The target was a nucleotide-binding universal stress protein of the UspA family, from Actinomycetes: MDTGPVVVGVDGGPDSRRALIWAADYARTVDAPLIALTAFDVAPVFGPYAMSGAESPKKLEEQARQVLADTVRDTLGPDAVVQQLVMRGHPAESIVAASRDARLVVVGSRGRGGFAGMLLGSVSQHVVPHAHCPVVVLPRRDAD

The starting binder was this nanobody: EVQLVESGGGLVQAGGSLRLSCVASGIAISKLDLAWYRQPPGNERDWVATIGTFLTRYADSVKGRFTVSRDNAKNTLYLQMNSLEPEDTATYYCWDIYDQIWGQGTLVTVSS

The predicted pose of the binder on its target:
């Protein structure tokens, strides 16, 4: 394909699982590769987590890789053809970078830290105006 | 909140058919992305099928034999299982992918 892959941002939360399902269906429909992308951020740690000693970059990468693998397997099955990409850096910036070669980027409206009443989470708010390709933002499931 | 209740399990001879039901409450089934899983005795849960708004996928081991479908009027997801084999013996669960909510399971035993 000369139009690039479909890229979906995955953080393991409910909105990203919906995004993954939608992206998989779209990629199949247009006969494009699917890339599921997650990011882990290694920042100076202050406060309680600095005292735990559990936040090494290697451990954070392994945790991110595991979340991505579990989400893809649990959502699409163990045999799904999905390239899984783990990037070091801020999630939104990682997705924007990936958009340069993608035909489409798919994100959920919120990540793990979203709360009721928030229209868009910080990742989608950053990705939409900065992406280098069209962006699909999936709204939250109507719980009410 | 979302609740899922499976039913329809039982004993069936190899080559037979069985239809499982997963009744949802708390949300319309049309808004759910659901999966069927099964747990064979003494083993981990295995993915069987995913049914989303636009997407249905099946594990290779059940393709051509199992079919998922929805009945929106009854708020129910079905798993039609044909050509059953002893290896299909398991407790079958439906699972709400969005909130990661499991039903209680229904046991299917396939005798040779």
């Amino acid at each position: 394909m000369d139009t690039g892959p479909v890229v979906v941002g995955v953080d393991g939360g409910p909105d990203s699982r919906r995004a993954l399902i939608w992206a998989a269906d779209y990629a199949r429909t247009v006969d494009a590769p699917l890339i599921a992308l997650t990011a882990f951020d290694v920042a100076p740690v202050f406060g309680p987590y600095a005292m735990s000693g559990a936040e090494s970059p290697k451990k954070l990468e392994e945790q991110a890789r595991q979340v991505l693998a579990d989400t893809v397997r649990d959502t699409l099955g163990p045999d799904a053809v999905v390239q899984q990409l783990v990037m070091r850096g801020h999630p939104a910036e990682s997705i924007v970078a990936a958009s340069r070669d993608a035909r489409l980027v798919v994100v959920g409206s919120r990540g793990r830290g979203g709360f009721a009443g928030m229209l868009l989470g910080s990742v989608s708010q950053h990705v939409v105006p900065h992406a280098h390709c069209p962006v699909v933002v999936l709204p939250r499931r109507d719980a009410d | 909140e979302v609740q899922l209740v499976e039913s329809g399990g039982g004993l069936v001879q190899a080559g037979g058919s069985l239809r499982l039901s997963c009744v949802a409450s708390g949300i319309a089934i049309s808004k759910l992305d659901l999966a069927w899983y099964r747990q064979p005795p003494g083993n981990e849960r295995d993915w069987v099928a995913t049914i989303g708004t636009f997407l249905t996928r099946y594990a290779d081991s059940v393709k051509g034999r199992f079919t998922v479908s929805r009945d929106n009027a009854k708020n129910t997801l079905y798993l039609q299982m044909n050509s059953l084999e002893p290896e299909d013996t398991a407790t079958y669960y439906c699972w709400d992918i969005y909130d990661q909510i499991w039903g209680q399971g229904t046991l299917v035993t396939v005798s040779s």

The site lay mainly on two helical stretches of the target, Pro14 to Thr29 and Arg73 to Leu76, along with loop residues Gly77 to Asp79 and Arg140 to Asp142. The nanobody's CDR3 faced the arginine-rich side, while CDR2 and the framework covered the region from Asp25 across to Leu76. Numbering is sequential along each chain, not by an antibody scheme. Every structure and binding change here came from computation, with nothing measured at the bench.

## Design 1: Q100G

We begin in CDR3, where Gln100 rested against the target's Arg17. With Q100G, predicted binding was far weaker than for the starting design. No reliable pose emerged, but glycine may have both removed that contact and loosened the loop.

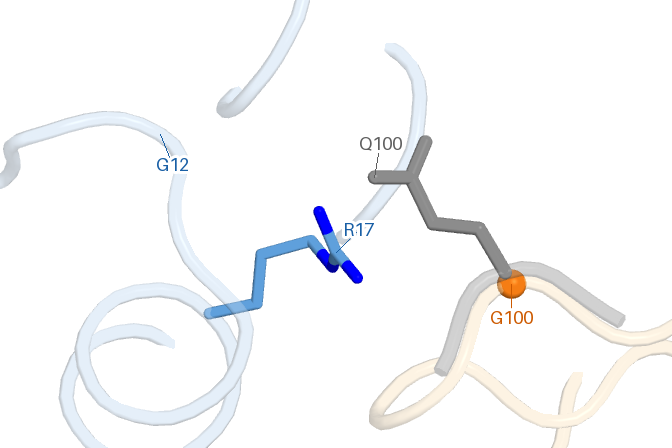
Q100G near target Gly12 and Arg17, with the old side chain in gray, the new in orange and target residues in blue. Throughout, dashed lines are the polar contacts of just the one model drawn; some don't hold up in repeat predictions, and the text doesn't count them.

## Design 2: W95H and I97Q

Also in CDR3, Trp95 lay against the target's Asp74, and Ile97 against Arg17 and Ile21. Together, W95H and I97Q were predicted to be strongly deleterious. The complex could not be modelled with confidence. Both mutations traded nonpolar surface for polar groups, so either could have undermined the packing.

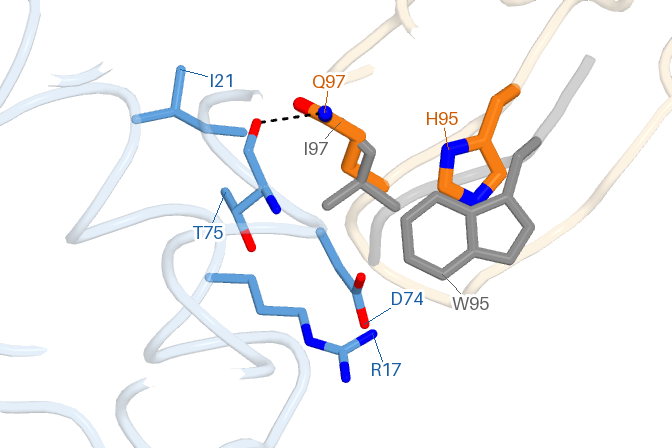
W95H and I97Q with target Arg17, Ile21, Asp74 and Thr75.

## Design 3: T53E and R57I

In CDR2, Thr53 had no consistent partner, while Arg57 touched the target's Leu76 and Ala80 and hydrogen-bonded to the Leu76 backbone. Computed binding went up with T53E and R57I, making this the current lead.

Glu53 had no steady partner either, and Ile57 kept only the Leu76 packing. Elsewhere, the binder's Leu55 reached target Arg28, and its Tyr98 bonded to the Arg141 backbone. Isoleucine plausibly suited the nonpolar Leu76, though the two mutations' effects could not be separated.

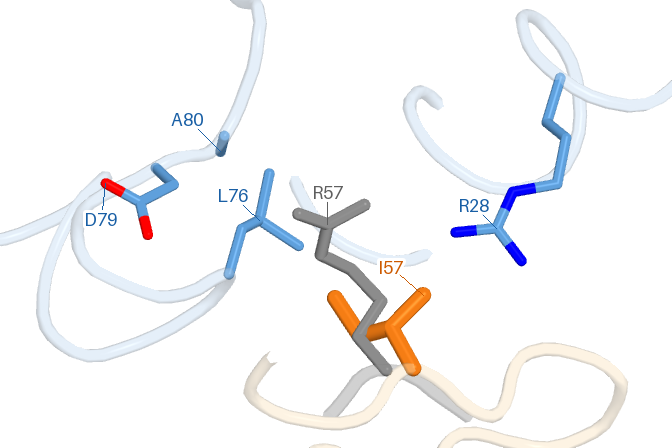
R57I with target Arg28, Leu76, Asp79 and Ala80.

## Design 4: K31S and G52Y

Lys31 in CDR1 only grazed the target's Arg141, Asp142 and Asp144, and Gly52 in CDR2 just brushed Ile21. Combining K31S with G52Y sent computed binding far below the current lead's. There was no trustworthy pose, but a tyrosine ring may have crowded the target helix.

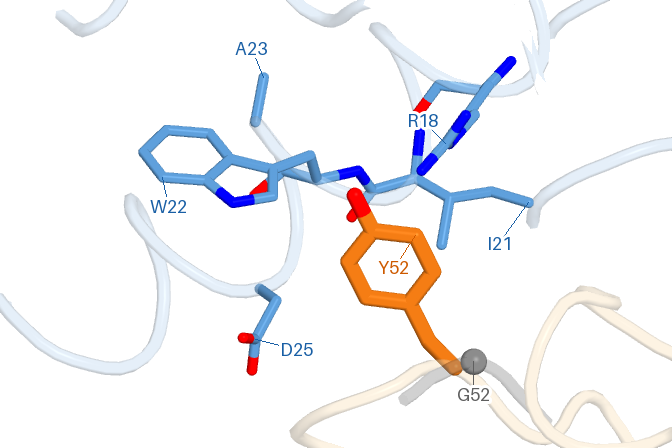
G52Y, overlaid on the earlier pose, near target Arg18, Ile21, Trp22 and Asp25.

## Design 5: D33E and Y98F

Asp33 in CDR1 sat against the target's Ile21. Tyr98 in CDR3 contacted Pro14, Arg18 and Arg141, hydrogen-bonding to Asp15 and the Arg141 backbone. The predicted effect of D33E with Y98F was severely deleterious, and the binder's placement became uncertain. Losing the tyrosine hydroxyl was one possible cause, and lengthening the acid was another.

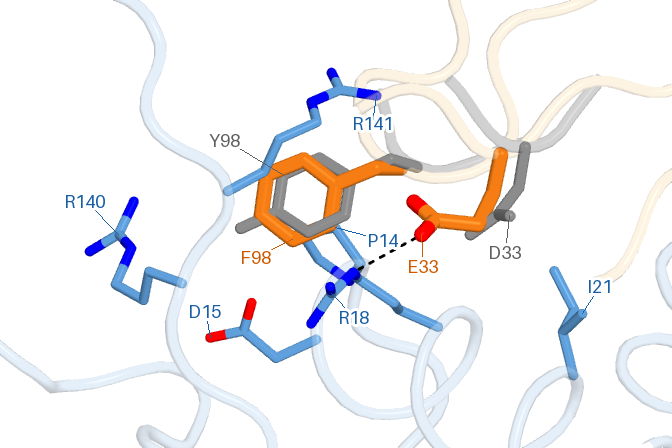
D33E and Y98F with target Pro14, Asp15, Arg18, Ile21 and Arg141.

## Design 6: L32F

Leu32 in CDR1 made only glancing contact with the target's Arg141. L32F left predicted binding much weaker, with no dependable pose. So faint a contact hardly explains that; perhaps the ring disturbed the nanobody's own loop packing.

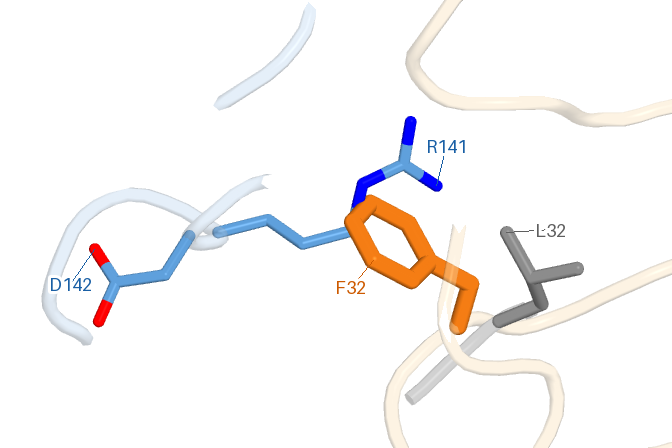
L32F, overlaid on the earlier pose, beside target Arg141 and Asp142.

## Design 7: F54I and I57Y

Back in CDR2, Phe54 skimmed the target's Asp25 and Ile57 leaned on Leu76. F54I with I57Y was predicted to be highly beneficial, and this became the current lead.

Tyr57 packed against target Ala24 and Leu76, hydrogen-bonding to the Ala24 and Asp25 backbone and to the Asp25 side chain. Ile54 settled against Asp25, and the binder's backbone at 53 and 54 bonded to it too. Its Asp33 gained a salt bridge with Arg18, although Tyr98 lost its bond to Arg141. The likely advantage was a closer fit around Asp25, with tyrosine offering both a ring and a polar tip.

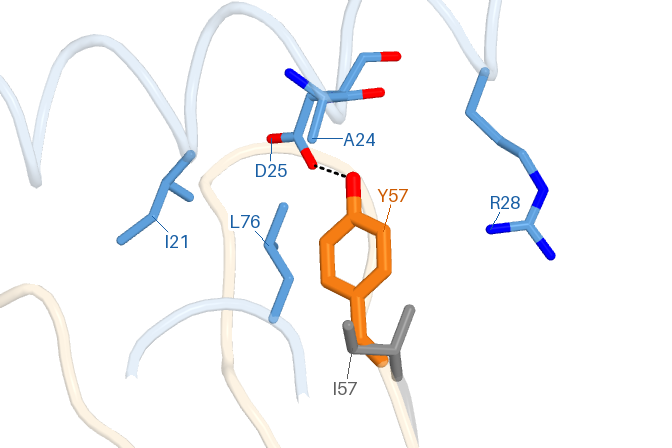
I57Y with target Ile21, Ala24, Asp25, Arg28 and Leu76.

## Design 8: D33N and G52R

The binder's Asp33 now touched target Ile21 and paired with Arg18, while Gly52 lay just within reach of Ile21 and Asp25. Computed binding dropped steeply with D33N and G52R. No convincing pose was found. Asparagine would have removed the charge facing Arg18, and arginine may have been too bulky at 52.

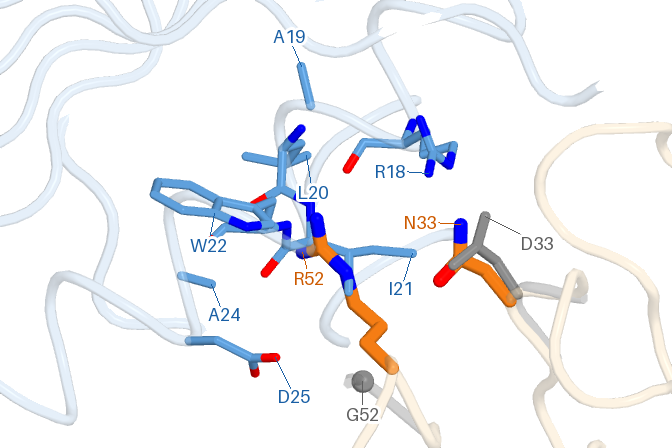
D33N and G52R, overlaid on the earlier pose, near target Arg18, Ile21, Trp22 and Asp25.

## Design 9: L55W

Leu55 in CDR2 rested on the target's Asp25 and Arg28. With L55W, predicted binding was stronger, giving us a new current lead. Trp55 kept both contacts and added a hydrogen bond to target Thr29, while Tyr98 recovered its bond to Arg141. The broad indole probably covered this helix face better than leucine had.

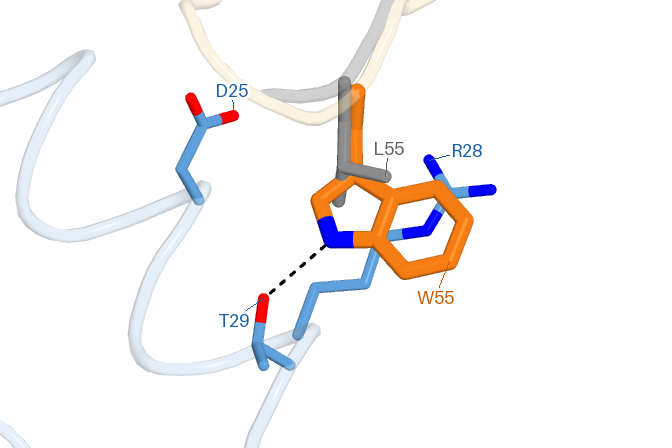
L55W with target Asp25, Arg28 and Thr29.

## Design 10: Y57S and D96R

Tyr57 bridged the target's Ala24, Asp25 and Leu76, and Asp96 in CDR3 formed a salt bridge with Arg141. Y57S plus D96R caused a large fall in computed binding and left the pose unresolved. Serine was presumably too short to span the gap, and Arg96 would have faced a like charge.

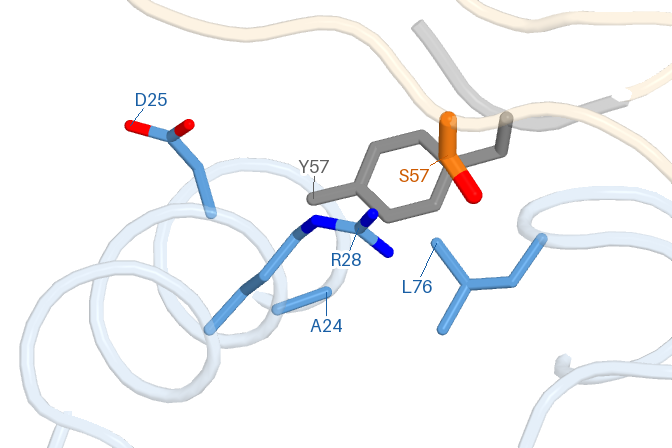
Y57S with target Ala24, Asp25, Arg28 and Leu76.

## Design 11: K31R and W55R

The binder's Lys31 scarcely met target Arg141, whereas Trp55 engaged Asp25, Arg28 and Thr29. K31R with W55R was predicted to be deleterious. Arg31 bonded to the target's Asp142 backbone, and Arg55 kept all of tryptophan's partners, though Tyr98 stopped packing against Asp15. These contacts gave no clear explanation, but a positive charge beside target Arg28 may have been costly.

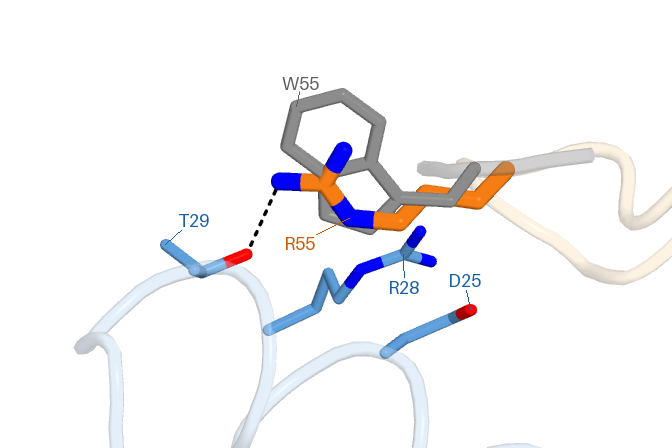
W55R with target Asp25, Arg28 and Thr29.

## Design 12: G52H and Y98V

Gly52 hovered near the target's Ile21 and Asp25, and Tyr98 touched Pro14, Asp15, Arg18 and Arg141. After G52H and Y98V, predicted binding was far weaker.

His52 packed against target Ile21 and gained hydrogen bonds to Asp25 and the Thr75 backbone, but Val98 retained only Pro14 and Arg18. The binder also lost Asp33's salt bridge, Tyr37's bond to Asp74 and Trp47's contact with Leu76. Either mutation might have shifted it on the site.

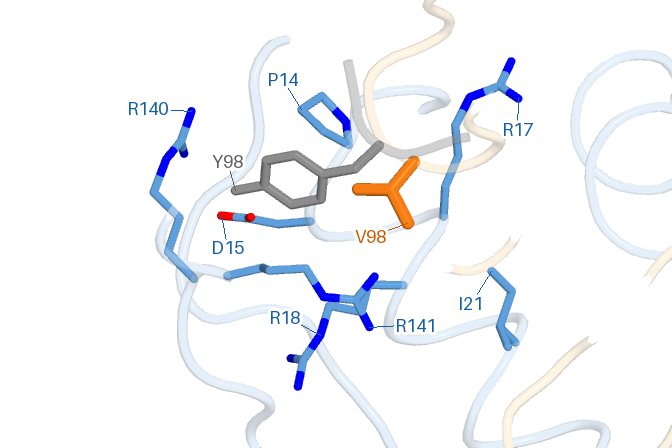
Y98V with target Pro14, Asp15, Arg18 and Arg141.

## Design 13: Y57I

Y57I alone replaced the tyrosine linking the target's Ala24, Asp25 and Leu76. Computed binding went down. Ile57 made no hydrogen bonds and only just reached Leu76, suggesting that tyrosine's length and hydroxyl had contributed to the gain in design 7.

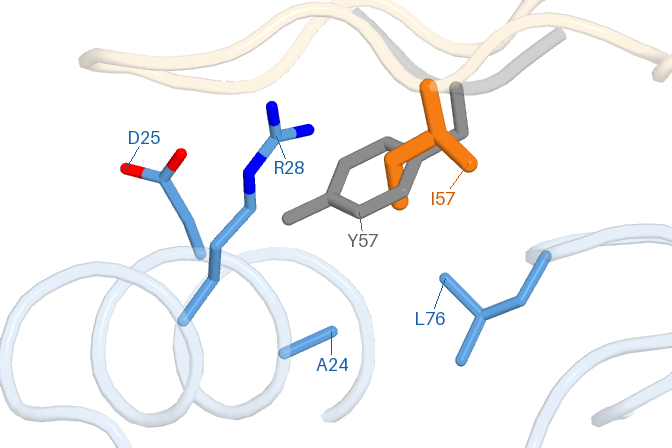
Y57I with target Ala24, Asp25, Arg28 and Leu76.

## Design 14: I54R and Y57K

Both Ile54 and Tyr57 engaged the target's Asp25, with Tyr57 also touching Ala24 and Leu76. I54R and Y57K together were strongly deleterious in the prediction.

Arg54 formed a salt bridge with target Asp25, and Lys57 formed one with Asp79 while bonding to the Leu76 backbone. However, the binder's Asp33 lost its pairing with Arg18, Glu53 its bond to Asp25, and Trp55 its bond to Thr29. The new charge pairs apparently could not replace the earlier close fit.

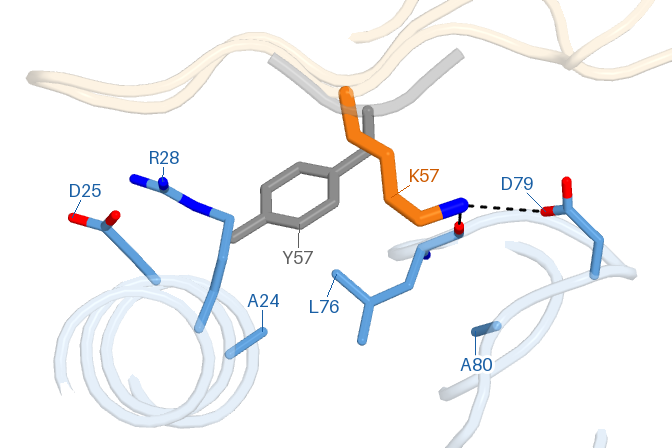
Y57K with target Ala24, Asp25, Leu76 and Asp79.

## Design 15: Y98L

Y98L changed only the tyrosine that lay among the target's Pro14, Asp15, Arg18 and Arg141. Predicted binding weakened sharply. Leu98 still touched three of them, but lost Asp15 and both hydrogen bonds, and the salt bridges from the binder's Asp33 and Asp99 disappeared. Tyrosine had probably helped hold this whole polar cluster in place.

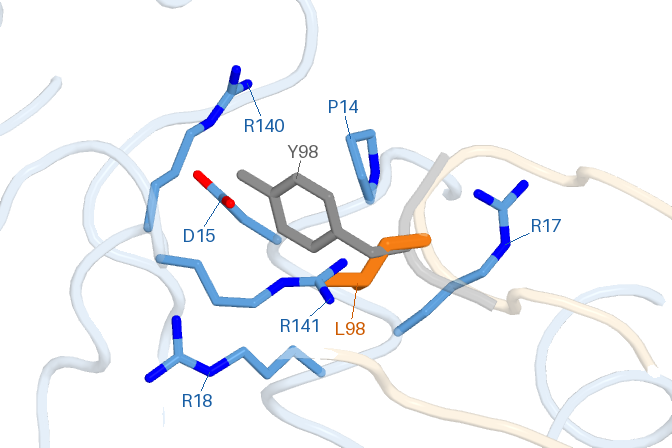
Y98L with target Pro14, Asp15, Arg18 and Arg141.

## What the target asked for

The best overall was design 9, which carried T53E, F54I, L55W and R57Y relative to the start. Its interface was modelled confidently, and its predicted binding was far stronger than the starting nanobody's.

Its sequence was: EVQLVESGGGLVQAGGSLRLSCVASGIAISKLDLAWYRQPPGNERDWVATIGEIWTYYADSVKGRFTVSRDNAKNTLYLQMNSLEPEDTATYYCWDIYDQIWGQGTLVTVSS

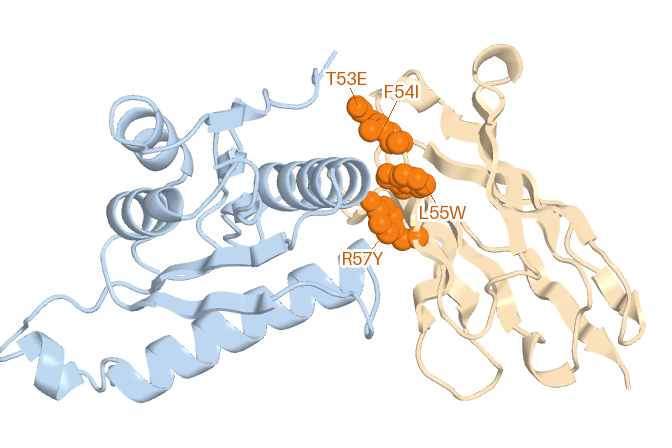
The final complex, with the target in pale blue, the binder in pale orange and the changed side chains as orange spheres.

The predictions favored three aromatic residues on the binder, each supported by a single mutation: Tyr98 by target Asp15 and Arg141, Tyr57 between Ala24, Asp25 and Leu76, and Trp55 over Arg28 and Thr29. Each combined broad packing with hydrogen bonding.

Around them, the favored model placed acids at binder positions 33, 96 and 99 against target Arg18 and Arg141, and nonpolar side chains at 54, 95 and 97 against the helices. Framework Tyr37 and Trp47 held the stretch from Asp74 to Pro78. These roles were less certain, having been tested only in pairs or not at all.

The predictions argued against aliphatic replacements for Tyr57 or Tyr98, phenylalanine at 32 and glycine at 100. More tentatively, they disfavored bulk at 52 and new positive charges in CDR2 or at 96, even where those charges made fresh salt bridges.